Designing a minibinder for an ArsR family regulator

The target is an ArsR family transcriptional regulator from Synechococcus elongatus.

Target sequence: MNSAALAQVADYFKLLSESSRLQVLCTLKEGALSVSEIVAASGLGQANVSKHLKLLHQAGVVSRTPRQGCVYYEICDSTVFELCEVVSQRLVQHLAEQQAVLSHWR

Starting binder: SNMEMSKRDFDKFVETYAELSKSRIKRERAKAAGDKKTAREAARRVKELTARLRRMAADHPKLKQELEDLVAFLN

Structure prediction before any mutation:
Amino acid sequence: MNSAALAQVADYFKLLSESSRLQVLCTLKEGALSVSEIVAASGLGQANVSKHLKLLHQAGVVSRTPRQGCVYYEICDSTVFELCEVVSQRLVQHLAEQQAVLSHWR
Amino acid sequence: SNMEMSKRDFDKFVETYAELSKSRIKRERAKAAGDKKTAREAARRVKELTARLRRMAADHPKLKQELEDLVAFLN
């Protein structure tokens, strides 16, 4: 894999490395929302939400559509959630392994 | 019981969680493909498996919150 491709892969994984950005993505699972609706649903500050949406839009994970003085955002790349599923399954397995050590399962 | 989840209980949880993950992926792929029937069926399966996993987590109060957090955040 060439160095440019490695950098693109690394940049994609950086999208997953901040819980507040994942919170923004989760608000959009049910459909397109305006920035103010995302702020209300996530409980994050507007500046933080706008920063995350800009990063997600630049990465092609969300699309933006201007509508009557508002901008609406919508998920257009579901691959991020598939990666979260792989990690979530590993987290559940890791919890089981920790319980085995602590409980001395036999 | 008063002990942490047994190996058998955790193995069952892990297996059921894998089914939840498959159902969530199926829902999202069906939505992207415009297959509304498949998406609705997968969403019902997600709700069913979520409820099952929450019942399993409720039986193990020391780990209940961690297990529920892992179950819910991608729903």

All structures and binding outcomes here are computed predictions, not measurements.

1. I25Y, made in the starting binder, greatly reduces predicted binding. In this parent, Ile25 on helix 1 rests against the target's Glu82 and Glu85. The mutant cannot be placed on the target with confidence, so its contacts are unknown, but a tyrosine ring may be too bulky for the space beside those glutamates.

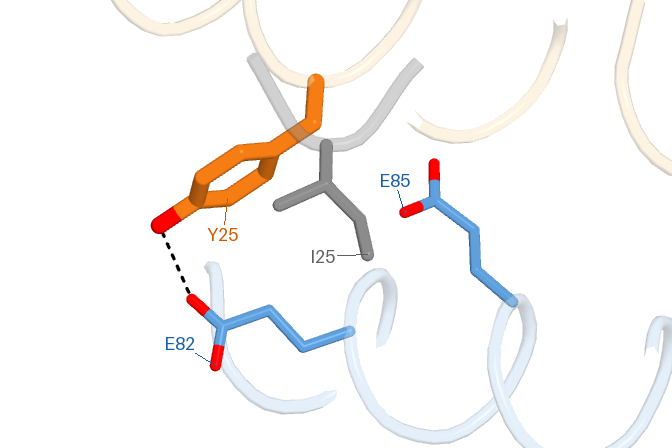
I25Y, with the old side chain in gray, the new one in orange, and target residues Glu82 and Glu85 in blue. Only one of the repeated predictions is pictured each time, with dashes for its possible hydrogen bonds; some don't hold up in repeat predictions, and the text doesn't count them.

2. I25Y/L70Y is a far poorer predicted binder than the parent. Leu70, on binder helix 3, normally meets the target's hydrophobic Leu91 and Val92, and the mutant has no reliable bound arrangement. Since I25Y causes a large drop alone, this says little about tyrosine at position 70.

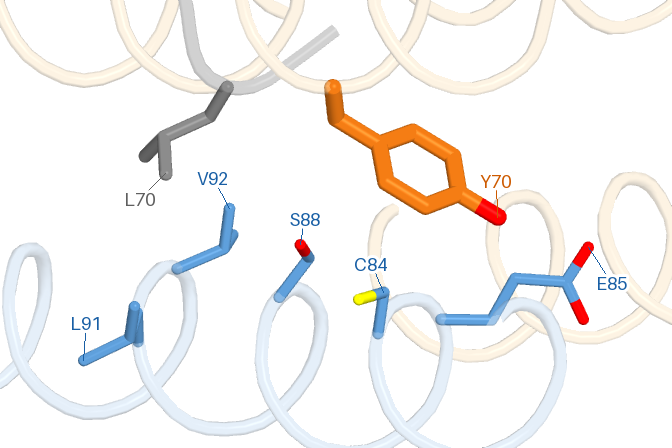
L70Y among target residues Cys84, Glu85, Ser88, Leu91 and Val92.

3. With R24D, predicted binding is sharply reduced. Arg24 on binder helix 1 lies along the target's Glu85 and forms a salt bridge with it. Where the mutant would sit is uncertain, but a short, negative aspartate probably gives up the packing and turns attraction into repulsion.

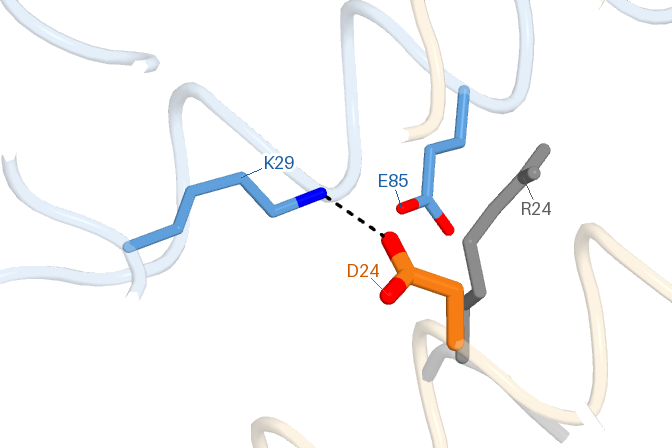
R24D with the target's Lys29 and Glu85.

4. R27G also makes a much poorer predicted binder. The parent's Arg27, on helix 1, sits near the target's Lys29, so removing its positive charge might seem helpful. Yet no dependable complex emerges, and the contacts do not explain the loss. One possibility is that flexible glycine destabilizes the helix.

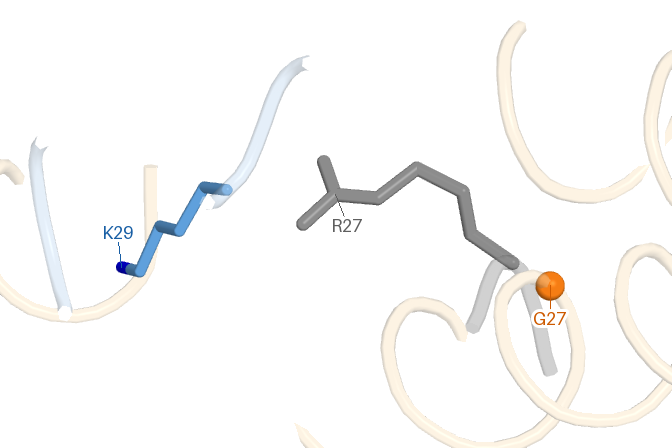
R27G near the target's Lys29.

5. Predicted binding is reduced by Y17I/E66V. In the parent, Tyr17 on helix 1 covers the target's Ser88, Gln89 and Val92, while Glu66 on helix 3 touches target Leu95. The mutant's placement is unresolved. Isoleucine may cover less of this surface than an aromatic ring, though either replacement could be responsible.

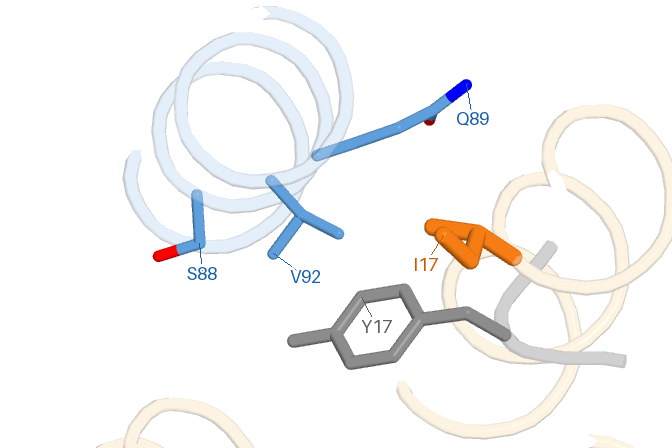
Y17I beside target residues Ser88, Gln89 and Val92.

6. L70P gives a poorer predicted binder. It removes the leucine that meets the target's Leu91 and Val92, and no convincing fit is found. Proline lacks the backbone amide hydrogen that a helix relies on, so distortion of binder helix 3 is a plausible cause.

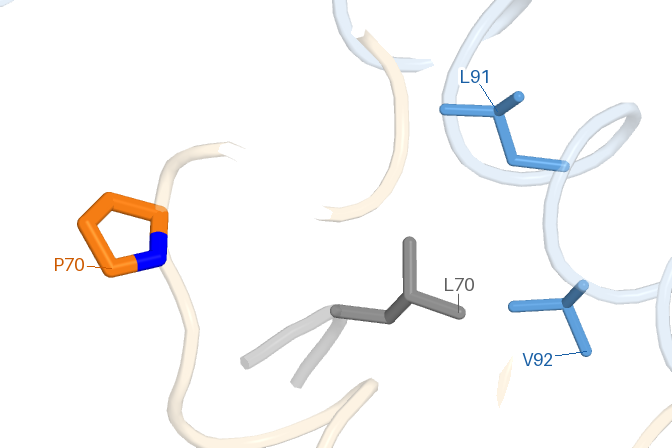
L70P, overlaid on the parent's pose, with target residues Leu91 and Val92.

7. R29K/L70V reduces predicted binding. The binder's Arg29, on helix 1, forms a salt bridge with target Glu82, and its Leu70 contacts target Leu91 and Val92. Lysine keeps the charge and valine stays hydrophobic, but both are shorter, and valine suits helices less well. With no trustworthy model of the pair bound to the target, and neither replacement tested alone, the cause stays open.

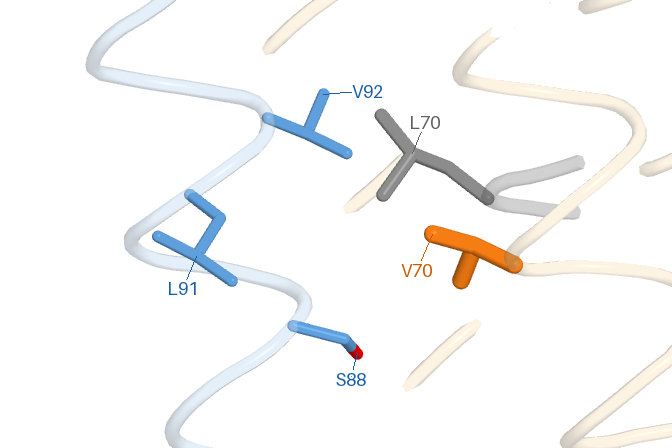
L70V with the target's Ser88, Leu91 and Val92.

8. Y17T/K31Q is a poorer predicted binder than the parent. Threonine replaces the ring lying over target Ser88, Gln89 and Val92, and glutamine replaces a helix 1 lysine that hydrogen bonds to the backbone of target Lys29. The new contacts cannot be read reliably. Losing the ring may matter, as in mutant 5, but a second replacement again clouds the reading.

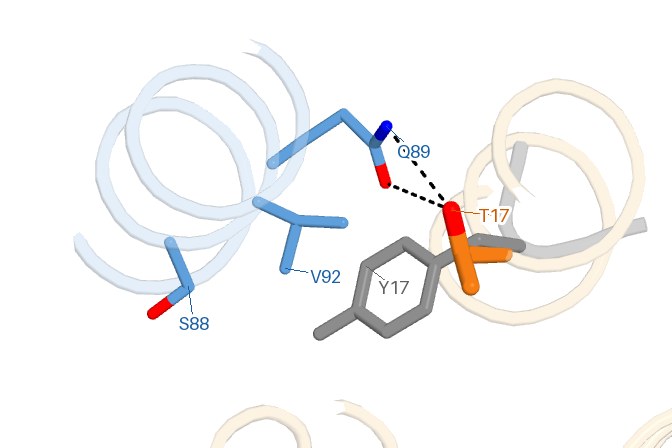
Y17T alongside Ser88, Gln89 and Val92 of the target.

9. For F10W/Y17H, predicted binding is reduced. Phe10 on binder helix 1 contacts the target's Leu95, Ala96, Gln99 and Trp105, and the mutant finds no well-defined position. Tryptophan might crowd that site, or the smaller, more polar histidine might stand in poorly for the binder's Tyr17.

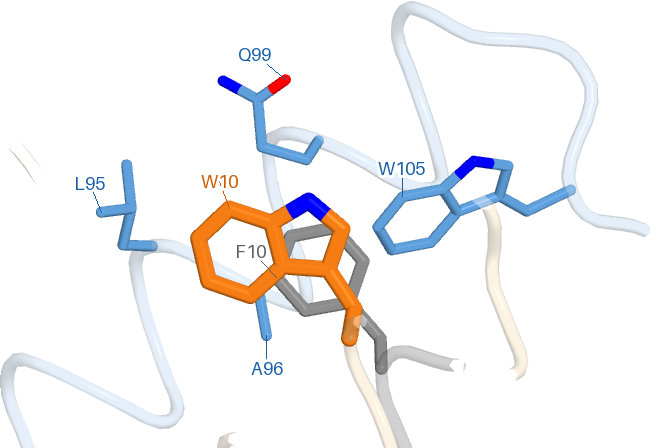
F10W amid target residues Leu95, Ala96, Gln99 and Trp105.

10. M5W/N75E yields a poorer predicted binder, leaving the starting design as the parent. Both positions lie in loops near the binder's ends, where Met5 only grazes target Trp105 and Asn75 brushes target Lys29. These faint contacts do not account for the drop, and the mutant's docking is too uncertain to help.

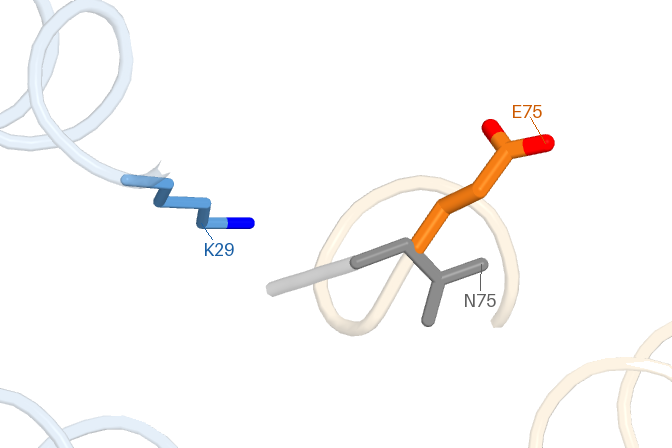
N75E next to the target's Lys29.

11. F10A improves predicted binding and becomes the parent. Where the binder's Phe10 reaches target Leu95, Ala96, Gln99 and Trp105, alanine touches only Ala96. The binder's Lys7 also loses its contact with target Trp105. Lost contacts alone cannot explain a gain, but a small side chain may let helix 1 settle more comfortably, a reading compatible with mutant 9.

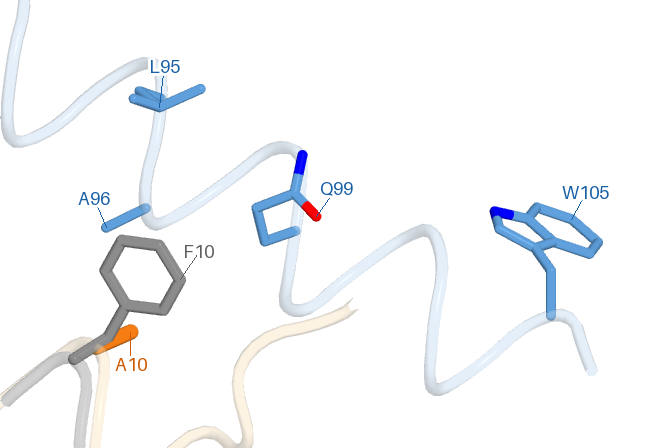
F10A facing the target's Leu95, Ala96, Gln99 and Trp105.

12. E4P/R29Q is a better predicted binder, and both replacements are carried forward. In the binder's N-terminal loop, Glu4 only skims target Gln99, Ser103 and Arg106, whereas Pro4 sits against Ser103. Binder Gln29 gives up the salt bridge to target Glu82 and hardly reaches it. Elsewhere, binder Tyr17 gains a hydrogen bond to target Ser88, and binder Leu63 and Phe73 pick up target Leu95 and Leu22, respectively. Meanwhile, binder Leu67 leaves target Leu95, and binder Leu70 leaves target Leu91 and Val92. Proline may steady the loop, but this mutant alone cannot assign credit.

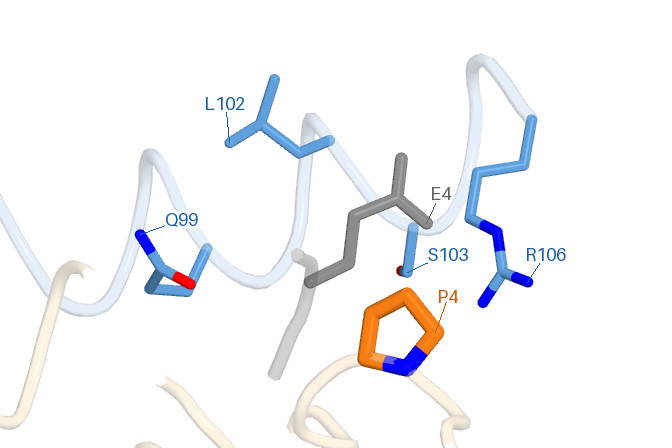
E4P with target residues Gln99, Leu102, Ser103 and Arg106.

13. Q29R leaves predicted binding essentially unchanged, so the parent keeps Gln29. Arginine restores the salt bridge to target Glu82, and backbone hydrogen bonds appear from binder Met5 to target Ser103 and from binder Phe73 to target Lys29. The bridge seems to be worth little, perhaps because water competes for these charges. This points to E4P as the source of the previous gain.

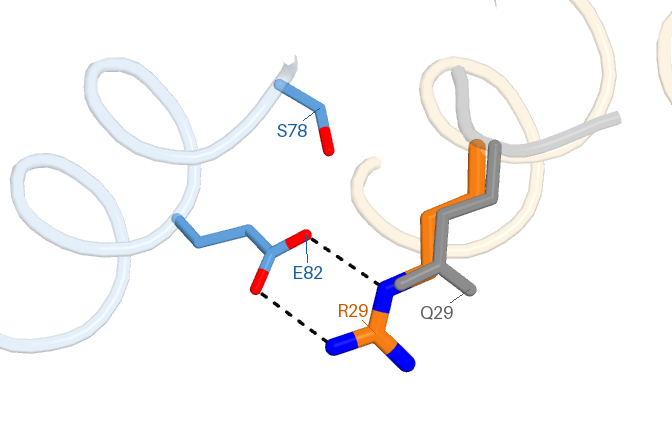
Q29R near the target's Ser78 and Glu82.

14. Predicted binding is greatly reduced with F73L. In the parent, Phe73 on helix 3 nestles against the target's Leu22, Cys26 and Cys84, residues from distant stretches of its sequence. The mutant has no credible bound position. Leucine is hydrophobic too, which suggests that this patch needs the size and flat shape of the ring.

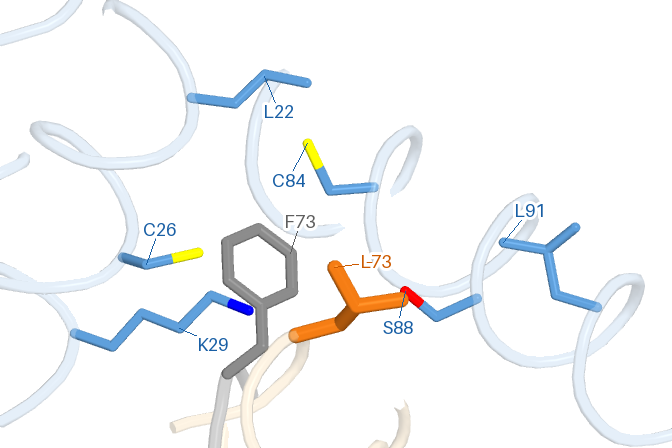
F73L with target residues including Leu22, Cys26 and Cys84.

15. E66L makes a better predicted binder and is kept. Glu66 on binder helix 3 contacts only the target's Leu95, while leucine reaches Leu91 and Val92 as well. That target surface is nonpolar, so leucine probably covers it without the cost of pulling a charged group out of water.

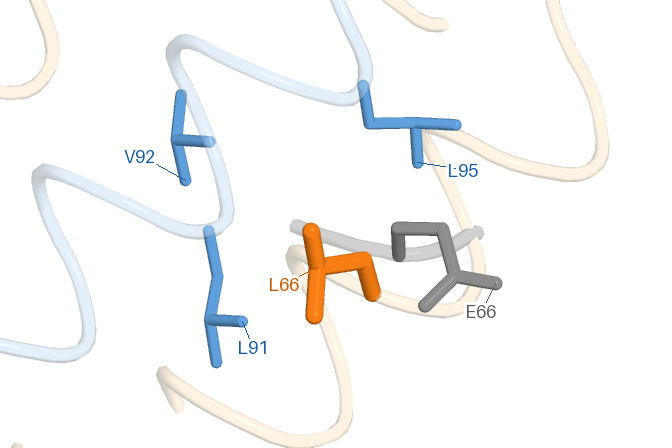
E66L beside the target's Leu91, Val92 and Leu95.

16. L63A/L74F reduces predicted binding, and the parent stays as it is. On binder helix 3, Ala63 retains only a trace of leucine's contact with target Leu95. Binder Phe74 keeps the backbone hydrogen bond to target Lys29 and adds packing against target Cys84, Glu85 and Ser88. The loss at position 63 may outweigh those additions, or the new ring may itself fit awkwardly.

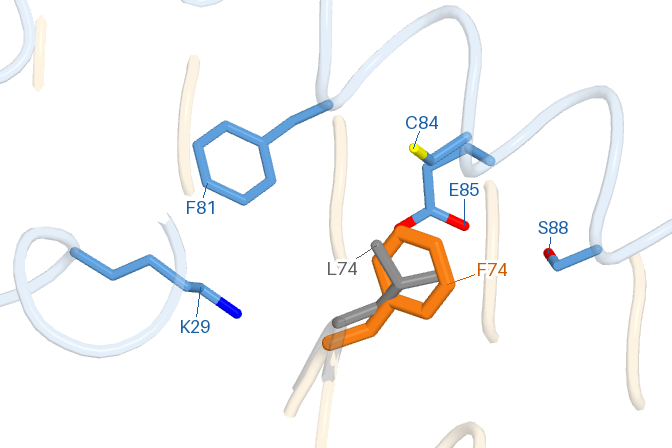
L74F among target residues Lys29, Phe81, Cys84, Glu85 and Ser88.

17. With E28R, predicted binding is improved, and the replacement is retained. Glu28 on binder helix 1 has no lasting contact with the target, whereas arginine lies against target Phe81 and forms a salt bridge with target Glu85. A long, positive side chain likely suits this pairing of aromatic and acidic neighbors. Around the target's Lys29, a backbone hydrogen bond shifts from binder Leu74 to Ala72, and the like charge of binder Arg27 is no longer close.

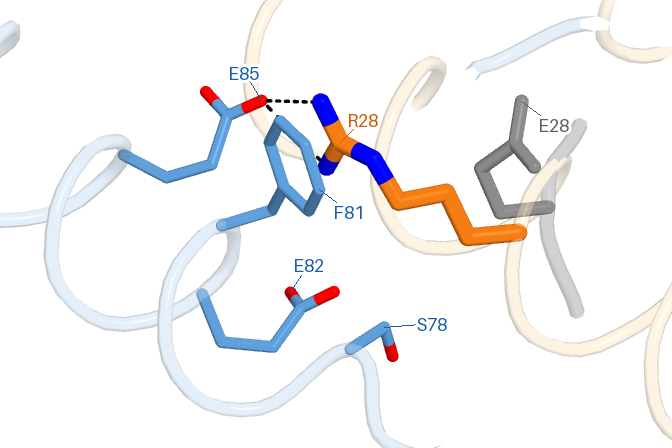
E28R with the target's Ser78, Phe81, Glu82 and Glu85.

The best design overall is mutant 17, which carries E4P/F10A/E28R/R29Q/E66L and is a far better predicted binder than the start.

Its sequence: SNMPMSKRDADKFVETYAELSKSRIKRRQAKAAGDKKTAREAARRVKELTARLRRMAADHPKLKQLLEDLVAFLN

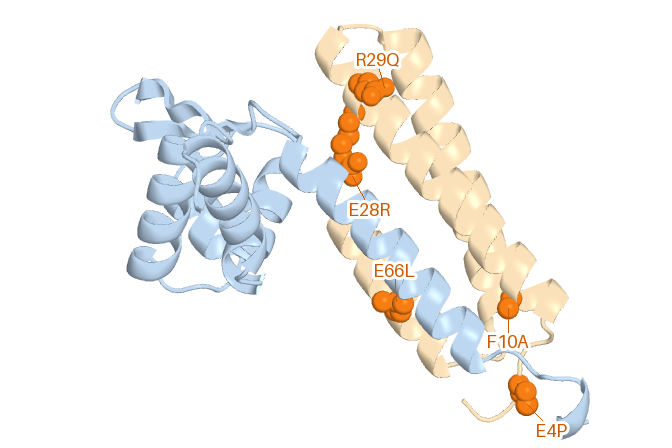
The final complex, with the target in pale blue, the binder in pale orange, and side chains that differ from the start as orange spheres.

The predictions favor a binder that meets the target's acidic patch with long, positive side chains and its nonpolar surfaces with hydrophobic ones. On binder helix 1, Arg24 and Arg28 pair with target Glu85, while Ile25 packs beside it and Ser21 hydrogen bonds to target Glu85 and Gln89. The binder's Tyr17 spans target Ser88, Gln89 and Val92. Every mutant lacking it fares worse, although none changes it alone. Small alanine is preferred to phenylalanine at binder position 10, proline appears useful at position 4, and position 29 accepts glutamine or arginine about equally.

On binder helix 3, the predictions favor an aromatic Phe73 against target Leu22, Cys26, Phe81 and Cys84, and leucine at position 66 over target Leu91, Val92 and Leu95. The binder's Leu63, Leu70 and Leu74 add packing, with less direct evidence for what each requires. The changes to avoid in the binder are a negative charge at 24, a bulky tyrosine at 25, loss of the ring at 73, and helix-weakening residues such as glycine at 27 or proline at 70.